Substitutions in a minibinder against a DUF3263 domain-containing protein

The binder covered a mostly helical surface on a DUF3263 domain-containing protein from Actinomycetes. A serine, a threonine and a tyrosine lay in the middle of this surface, flanked by a helix bearing small residues and a glutamate, and by another rich in arginines. All structures and binding outcomes described here were computed, not measured.

Target sequence: MGELTDIEKAILDFENRGWWKYAGAKEGAIFVELGMSSTRYYQRLNVLIEKPEALAYQPMLVRRLQRQRAARRQRRSTHRLSTSP

Starting sequence of the 75-residue minibinder: PGSEDYLSEEEYKKFDKDLDKLFAKIAKAAGNPDKYYKAFDVFADILDEKHDLPGIKESDLKDKFEKIREILAAQ

A model of the two together, with the target as the first chain:
Amino acid sequence: MGELTDIEKAILDFENRGWWKYAGAKEGAIFVELGMSSTRYYQRLNVLIEKPEALAYQPMLVRRLQRQRAARRQRRSTHRLSTSP
Amino acid sequence: PGSEDYLSEEEYKKFDKDLDKLFAKIAKAAGNPDKYYKAFDVFADILDEKHDLPGIKESDLKDKFEKIREILAAQ
Repeated sequence: MGELTDIEKAILDFENRGWWKYAGAKEGAIFVELGMSSTRYYQRLNVLIEKPEALAYQPMLVRRLQRQRAARRQRRSTHRLSTSP
Repeated sequence: PGSEDYLSEEEYKKFDKDLDKLFAKIAKAAGNPDKYYKAFDVFADILDEKHDLPGIKESDLKDKFEKIREILAAQ
């Protein structure tokens, strides 16, 4: 049984804003709103989506991010062979 | 073995600033969704590898930086 910290909740809330329309603005807003670099933000997000408490907090977001990461891992495993027909 | 080729945490932190600059360039490409998402996917893969491995090899990191630069430079 874990609990999300305030910063962890803030990271999930930030990611959940539907940035698909505003991707160009996201980079600046990460630092202004969360006080961390973009690299640190995504590093923390990557760890955070593994936590059961994150899944409980925002299940649709976390499941989507998990699927996106799983797809990248799958491509990495087959990418050594250089093509995806 | 090549396992000792991984960047130390201190060495990797040097690249954190380079990654921030790279992401800023990716963000500027958001008006071209195909370019943005292709570049973002490689950026995210850097972070996946760091998370999934004892670290990231410098050669892998440089290859991915170059791939992102090529994606962003494409017309």

Each round was built on, and compared with, the best design up to that point, called the parent sequence. Substitutions always refer to the binder.

Round 1 tested p.Asp20Thr + p.Asp52Trp. Asp20, in binder helix 1, had hydrogen-bonded to target Ser37 and Thr39, while Asp52, in helix 2, had formed salt bridges with target Arg73 and Arg76. The predicted call was reduced binding. The variant could not be placed reliably on the target. Losing either carboxylate may have mattered, but the pair could not be separated.

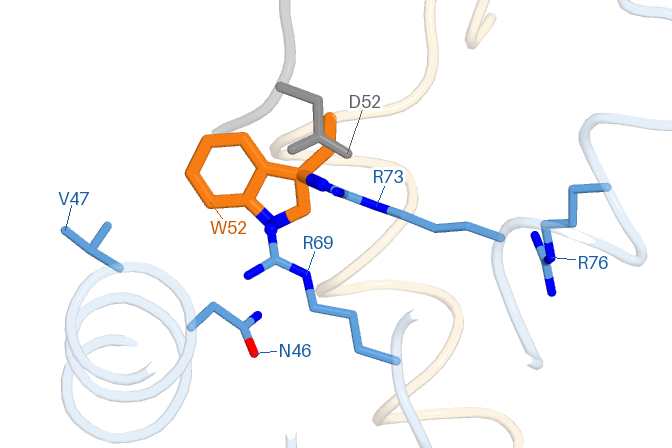
Close-up of p.Asp52Trp, with the old side chain gray, the new one orange, and target residues including Arg69, Arg73 and Arg76 blue. The close-ups each come from a single predicted structure, whose polar contacts are dashed; the text counts only contacts that most of the models share.

Round 2 made p.Glu49Phe in helix 2, where the glutamate had rested against target Arg76. As modelled, this was a loss for binding. No dependable arrangement of the complex emerged. An acid probably suited the positively charged surroundings better than a phenyl ring, even without a salt bridge.

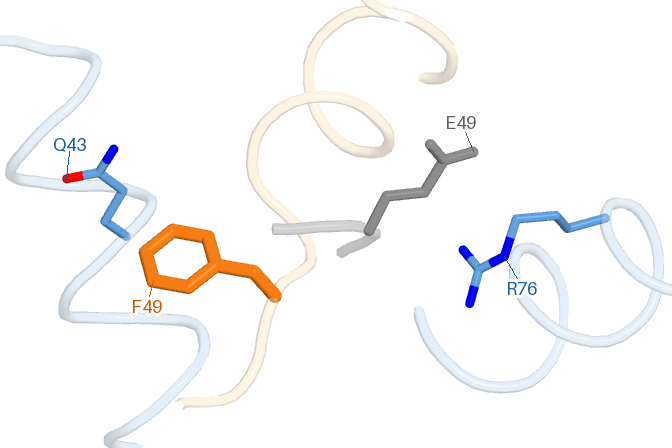
The p.Glu49Phe variant overlaid on the earlier pose, with target Gln43 and Arg76.

Round 3 introduced p.Leu47Arg, replacing a helix 2 leucine that had packed against target Tyr42. In this binder, the substitution was a predicted setback. The binding mode became uncertain, plausibly because a long, charged side chain was a poor replacement for a nonpolar one against the tyrosine ring.

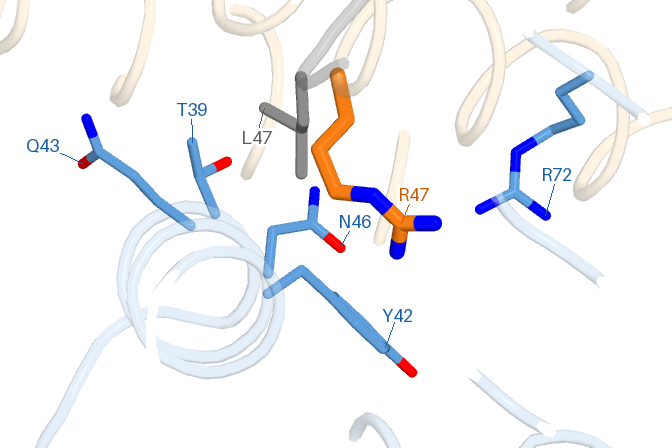
The site of p.Leu47Arg, with target Tyr42, Asn46 and Arg72.

Round 4 tried p.Ser3Pro in the loop near the binder's N terminus, where the serine had made no lasting contact with the target. The variant was predicted to associate far more readily than the parent sequence, and took its place. Pro3 made no lasting contact either, so the interface did not explain the gain. Proline restricts the backbone and may have steadied the approach to helix 1.

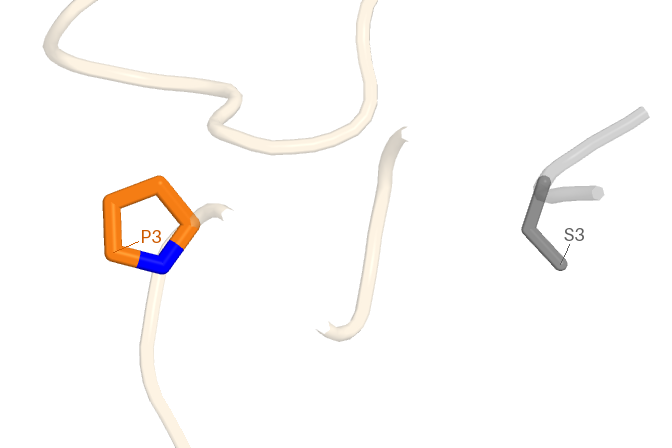
Overlay for p.Ser3Pro, with no target residue near enough to draw.

Round 5 tested p.Asp20Ala alone. In the new parent sequence, this aspartate had hydrogen-bonded to target Thr39. The computed call was greatly weakened binding, and the binder found no convincing position. Alanine has no side-chain hydrogen-bond acceptor, which suggested that this polar contact helped anchor helix 1.

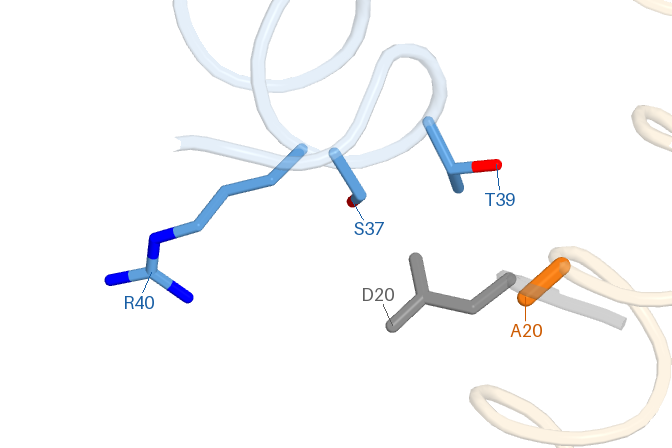
The site of p.Asp20Ala, with target Ser37, Thr39 and Arg40.

Round 6 combined p.Phe23Met + p.Lys50Gln. Phe23, in helix 1, had lain against target Glu27, Ser38 and Tyr42, and Lys50, in helix 2, had only grazed target Gln43. The predicted strength of binding grew, and both substitutions were carried forward. Met23 packed against target Tyr42, and Gln50 hydrogen-bonded to target Gln43. The benefit could have come from the new bond, the more flexible methionine, or both.

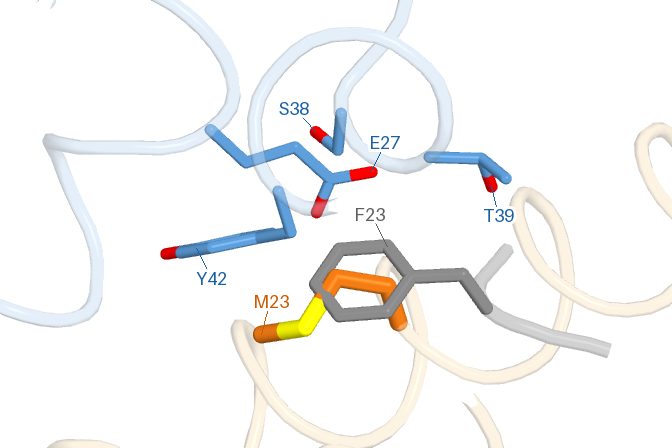
Close-up of p.Phe23Met beside target Glu27, Ser38, Thr39 and Tyr42.

Round 7 looked at p.Asp20Asn + p.Gln50Leu. Asp20 had hydrogen-bonded to target Ser37 and Thr39, and Gln50 to target Gln43. The prediction was sharply reduced binding. Asn20 still bonded to both side chains, but the backbone-mediated bonds with Thr39 disappeared. Leu50 made no stable contact, and binder Asp16 also lost its bond to target Gln43. Thinner hydrogen bonding at either site could have been responsible.

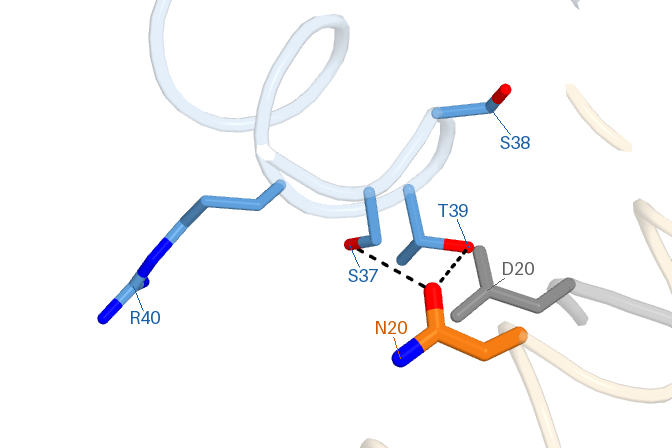
Close-up of p.Asp20Asn beside target Ser37, Ser38 and Thr39.

Round 8 made p.Tyr37Met in helix 2, where the tyrosine had brushed target Trp20. For predicted binding this was essentially a non-event, and the parent sequence was retained. Met37 had no persistent partner on the target, suggesting that the light aromatic contact had contributed little at this stage.

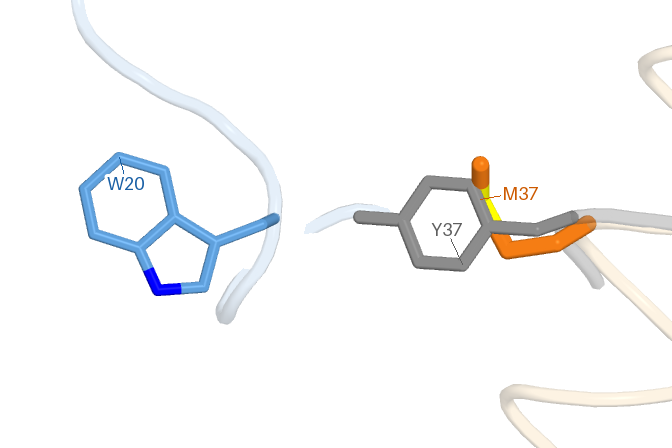
The site of p.Tyr37Met, with target Trp20.

Round 9 introduced p.Ala24Gly + p.Phe40Val. Ala24, in helix 1, had just reached target Glu27, and Phe40, in helix 2, had leaned on target Tyr42. Together they were a major setback for modelled binding. Neither new residue held a contact, and the binder shifted on the target. Valine was probably too short to reach the tyrosine, and glycine may have loosened its helix, though neither was tested alone.

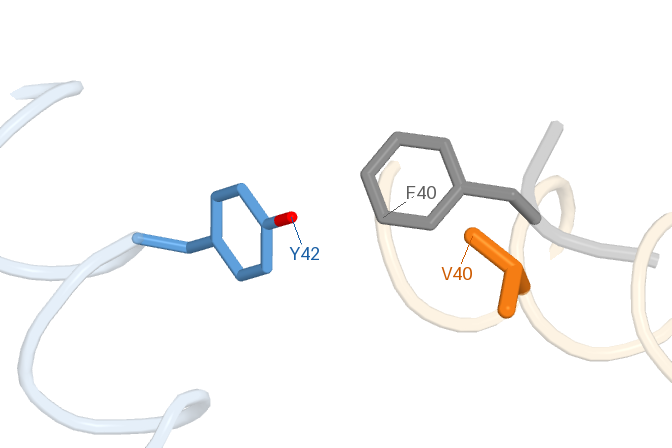
Close-up of p.Phe40Val beside target Tyr42.

Round 10 paired p.Asp20Tyr + p.Asp45Tyr. Asp20 had bonded to target Ser37 and Thr39, and Asp45, in helix 2, had formed a salt bridge with target Arg76. The variant was expected to associate far less readily than the parent sequence. Its placement was too uncertain to assign contacts. Bulky neutral rings presumably could not stand in for the compact acids, consistent with the other variants lacking Asp20.

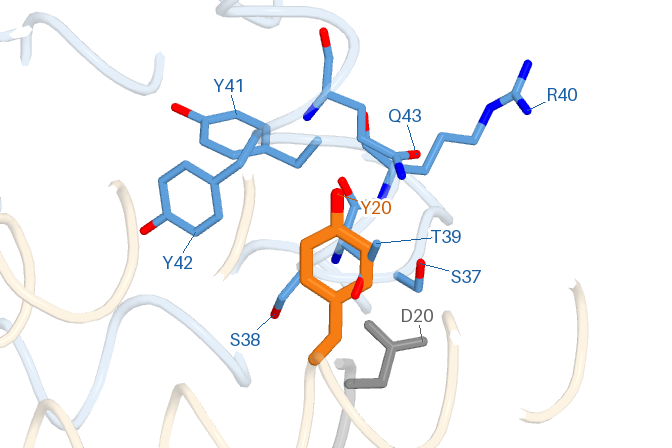
The p.Asp20Tyr substitution overlaid on the earlier pose, with target Ser37 through Gln43.

Round 11 tested p.His51Pro in helix 2. The histidine had packed against target Val47 and hydrogen-bonded to target Glu50. Binding was computed to be much weaker than for the parent sequence. Pro51 only skimmed target Arg69. Binder Asp52 lost its salt bridges to target Arg73 and Arg76, and binder Ala30 lost its packing against target Ala23. New links, from the binder's Leu47 backbone to target Asn46 and from binder Asp48 to target Arg69, did not compensate. Inside a helix, proline probably distorted the backbone besides removing the histidine's contacts.

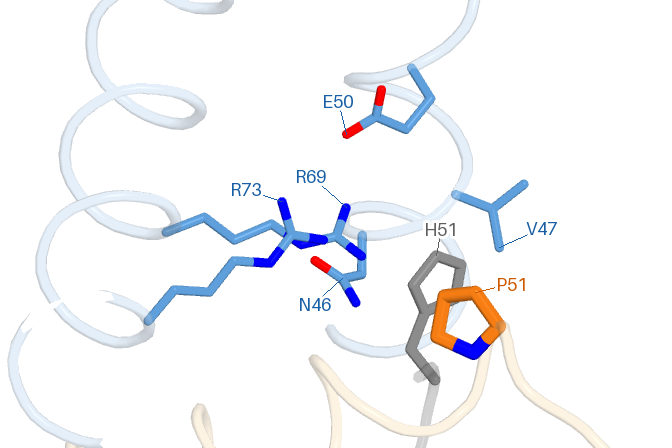
The site of p.His51Pro, with target Val47, Glu50 and Arg69.

Round 12 made p.Phe43Tyr in helix 2, where the phenylalanine had made only glancing contact with target Tyr42. Predicted binding grew stronger, and this variant became the parent sequence. Binder Tyr43 packed against target Tyr42 and hydrogen-bonded to target Thr39, although binder Asp52 lost its bridge to target Arg76. The added hydroxyl likely tethered the ring where it could pack better.

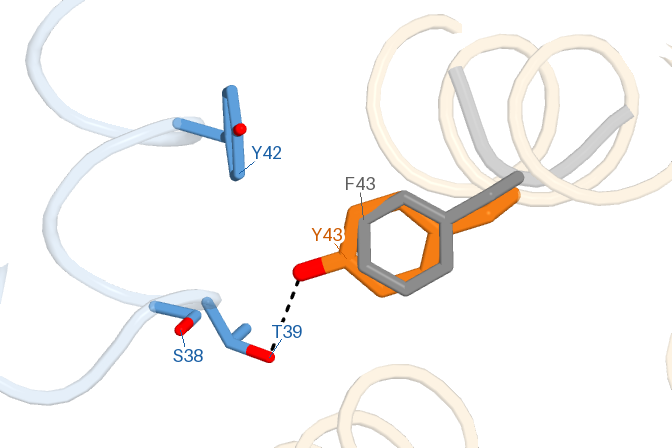
Close-up of p.Phe43Tyr beside target Ser38, Thr39 and Tyr42.

Round 13 looked at p.Asp45Trp + p.Leu47Ser. Asp45 had paired with target Arg76, and Leu47 had sat against target Tyr42. The predicted call was a large drop in binding. Trp45 lay against the arginine with no salt bridge, and Ser47 hydrogen-bonded to target Asn46 instead of covering the tyrosine. Binder Asp16 lost its contacts with target Thr39 and Gln43, and binder Tyr37 lost a bond to the backbone of target Trp20. The new contacts apparently could not replace the charge pairing and nonpolar packing given up together.

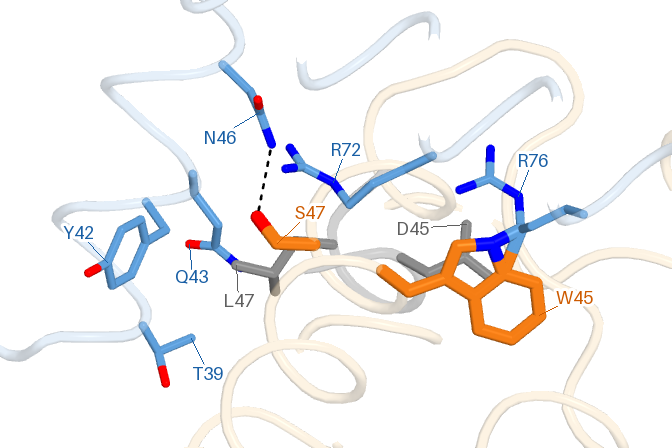
The sites of p.Asp45Trp + p.Leu47Ser, with target Tyr42, Asn46 and Arg76.

Round 14 tried p.Ala30Leu in helix 1, where the alanine had lightly touched target Ala23 and Gly24. As modelled, it made little difference to binding and was not kept. Leu30 packed against target Gly24, and the bridge from binder Asp52 to target Arg76 returned. These extra contacts seemed to be worth little overall.

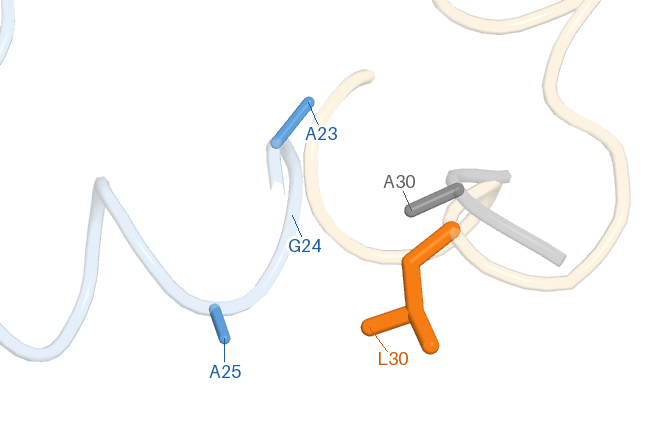
Close-up of p.Ala30Leu beside target Ala23, Gly24 and Ala25.

Round 15 introduced p.Asp41Arg + p.Asp45Glu in helix 2. Asp41 had rested against target Arg72 and formed a salt bridge with target Arg75, while Asp45 had paired with target Arg76. The combination was a severe setback for predicted binding, and gave no trustworthy model of the complex. Repulsion between Arg41 and the target's arginines was a plausible cause, but the longer acid at position 45 could also have contributed.

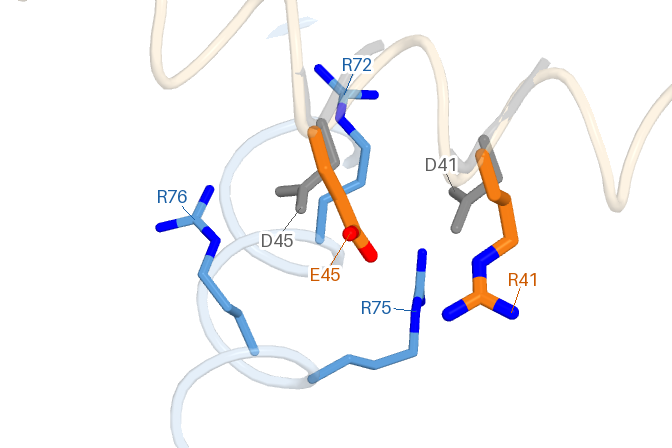
The p.Asp41Arg + p.Asp45Glu variant overlaid on the earlier pose, with target Arg72, Arg75 and Arg76.

Round 16 tested p.Tyr36Asn in helix 2. The tyrosine had covered target Ala23 and hydrogen-bonded to target Glu27. The variant was predicted to associate less readily than the parent sequence. Asn36 kept neither contact, probably for lack of reach, and binder Met23 lost its packing against target Glu27. Added contacts from binder Asp45 and Asp52 to target Arg76 did not make up the difference.

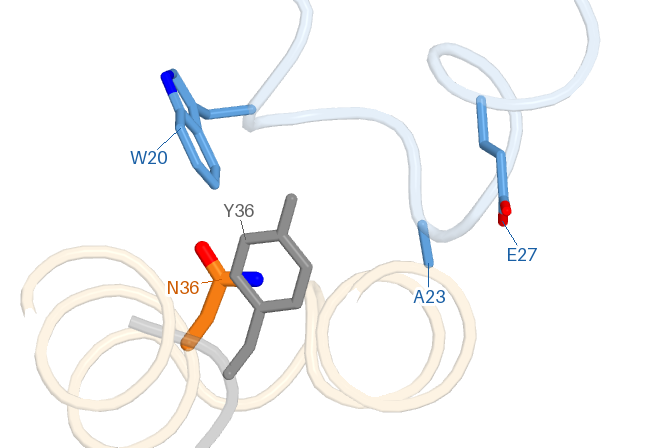
The site of p.Tyr36Asn, with target Trp20, Ala23 and Glu27.

Round 17 made p.Asp48Asn in helix 2. On the target, the aspartate had hydrogen-bonded to Asn46, packed against Arg69 and formed a salt bridge with Arg72. The computed call was far weaker binding. Asn48 preserved the hydrogen bond and the packing but lost the salt bridge. Since the two side chains are nearly the same shape, the result pointed to the charge itself.

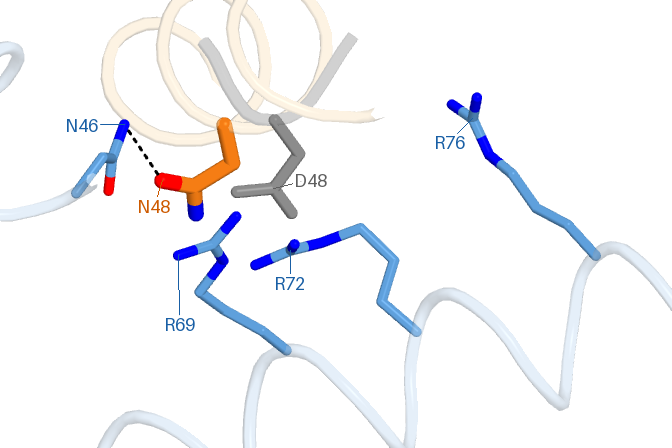
Close-up of p.Asp48Asn beside target Asn46, Arg69 and Arg72.

The best design overall was the round 12 variant, carrying p.Ser3Pro + p.Phe23Met + p.Phe43Tyr + p.Lys50Gln. Its predicted binding was far better than that of the starting design, and its interface was modelled with confidence.

Final sequence: PGPEDYLSEEEYKKFDKDLDKLMAKIAKAAGNPDKYYKAFDVYADILDEQHDLPGIKESDLKDKFEKIREILAAQ

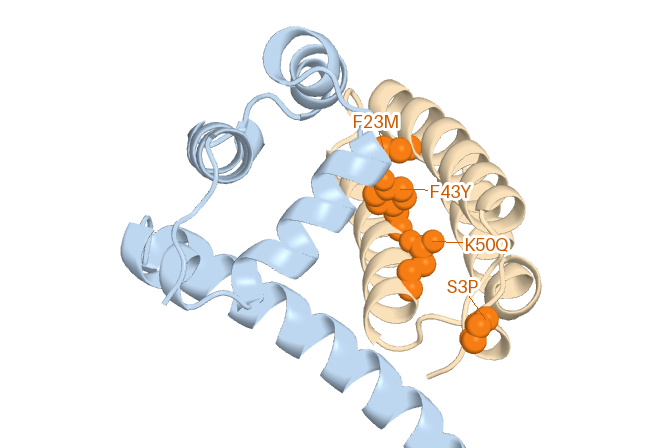
The whole final complex, with the target pale blue, the binder pale orange and side chains that differ from the start as orange spheres.

Taken together, the predictions favored a row of acids on binder helix 2 facing the target's arginines: Asp41 with Arg75, Asp45 with Arg76, Asp48 with Arg72, and Asp52 with Arg73. The case for charge was clearest at Asp48, as the other aspartates in this row were changed only in pairs. Glutamate was also preferred to phenylalanine at binder position 49.

At the middle of the site, they favored binder Asp20 as a short hydrogen-bonding acid for target Ser37 and Thr39. Target Tyr42 was best served by the binder's nonpolar Phe40 and Leu47 together with Tyr43, whose hydroxyl reached target Thr39. Binder Tyr36 supplied a ring and a hydroxyl for target Ala23 and Glu27. A flexible Met23 and a hydrogen-bonding Gln50 were favored as a pair, and Pro3 helped from outside the interface.

The predictions argued against replacing Asp20, neutralizing or reversing the acidic row, putting small or charged residues against target Tyr42, shortening binder Tyr36, and placing proline within helix 2.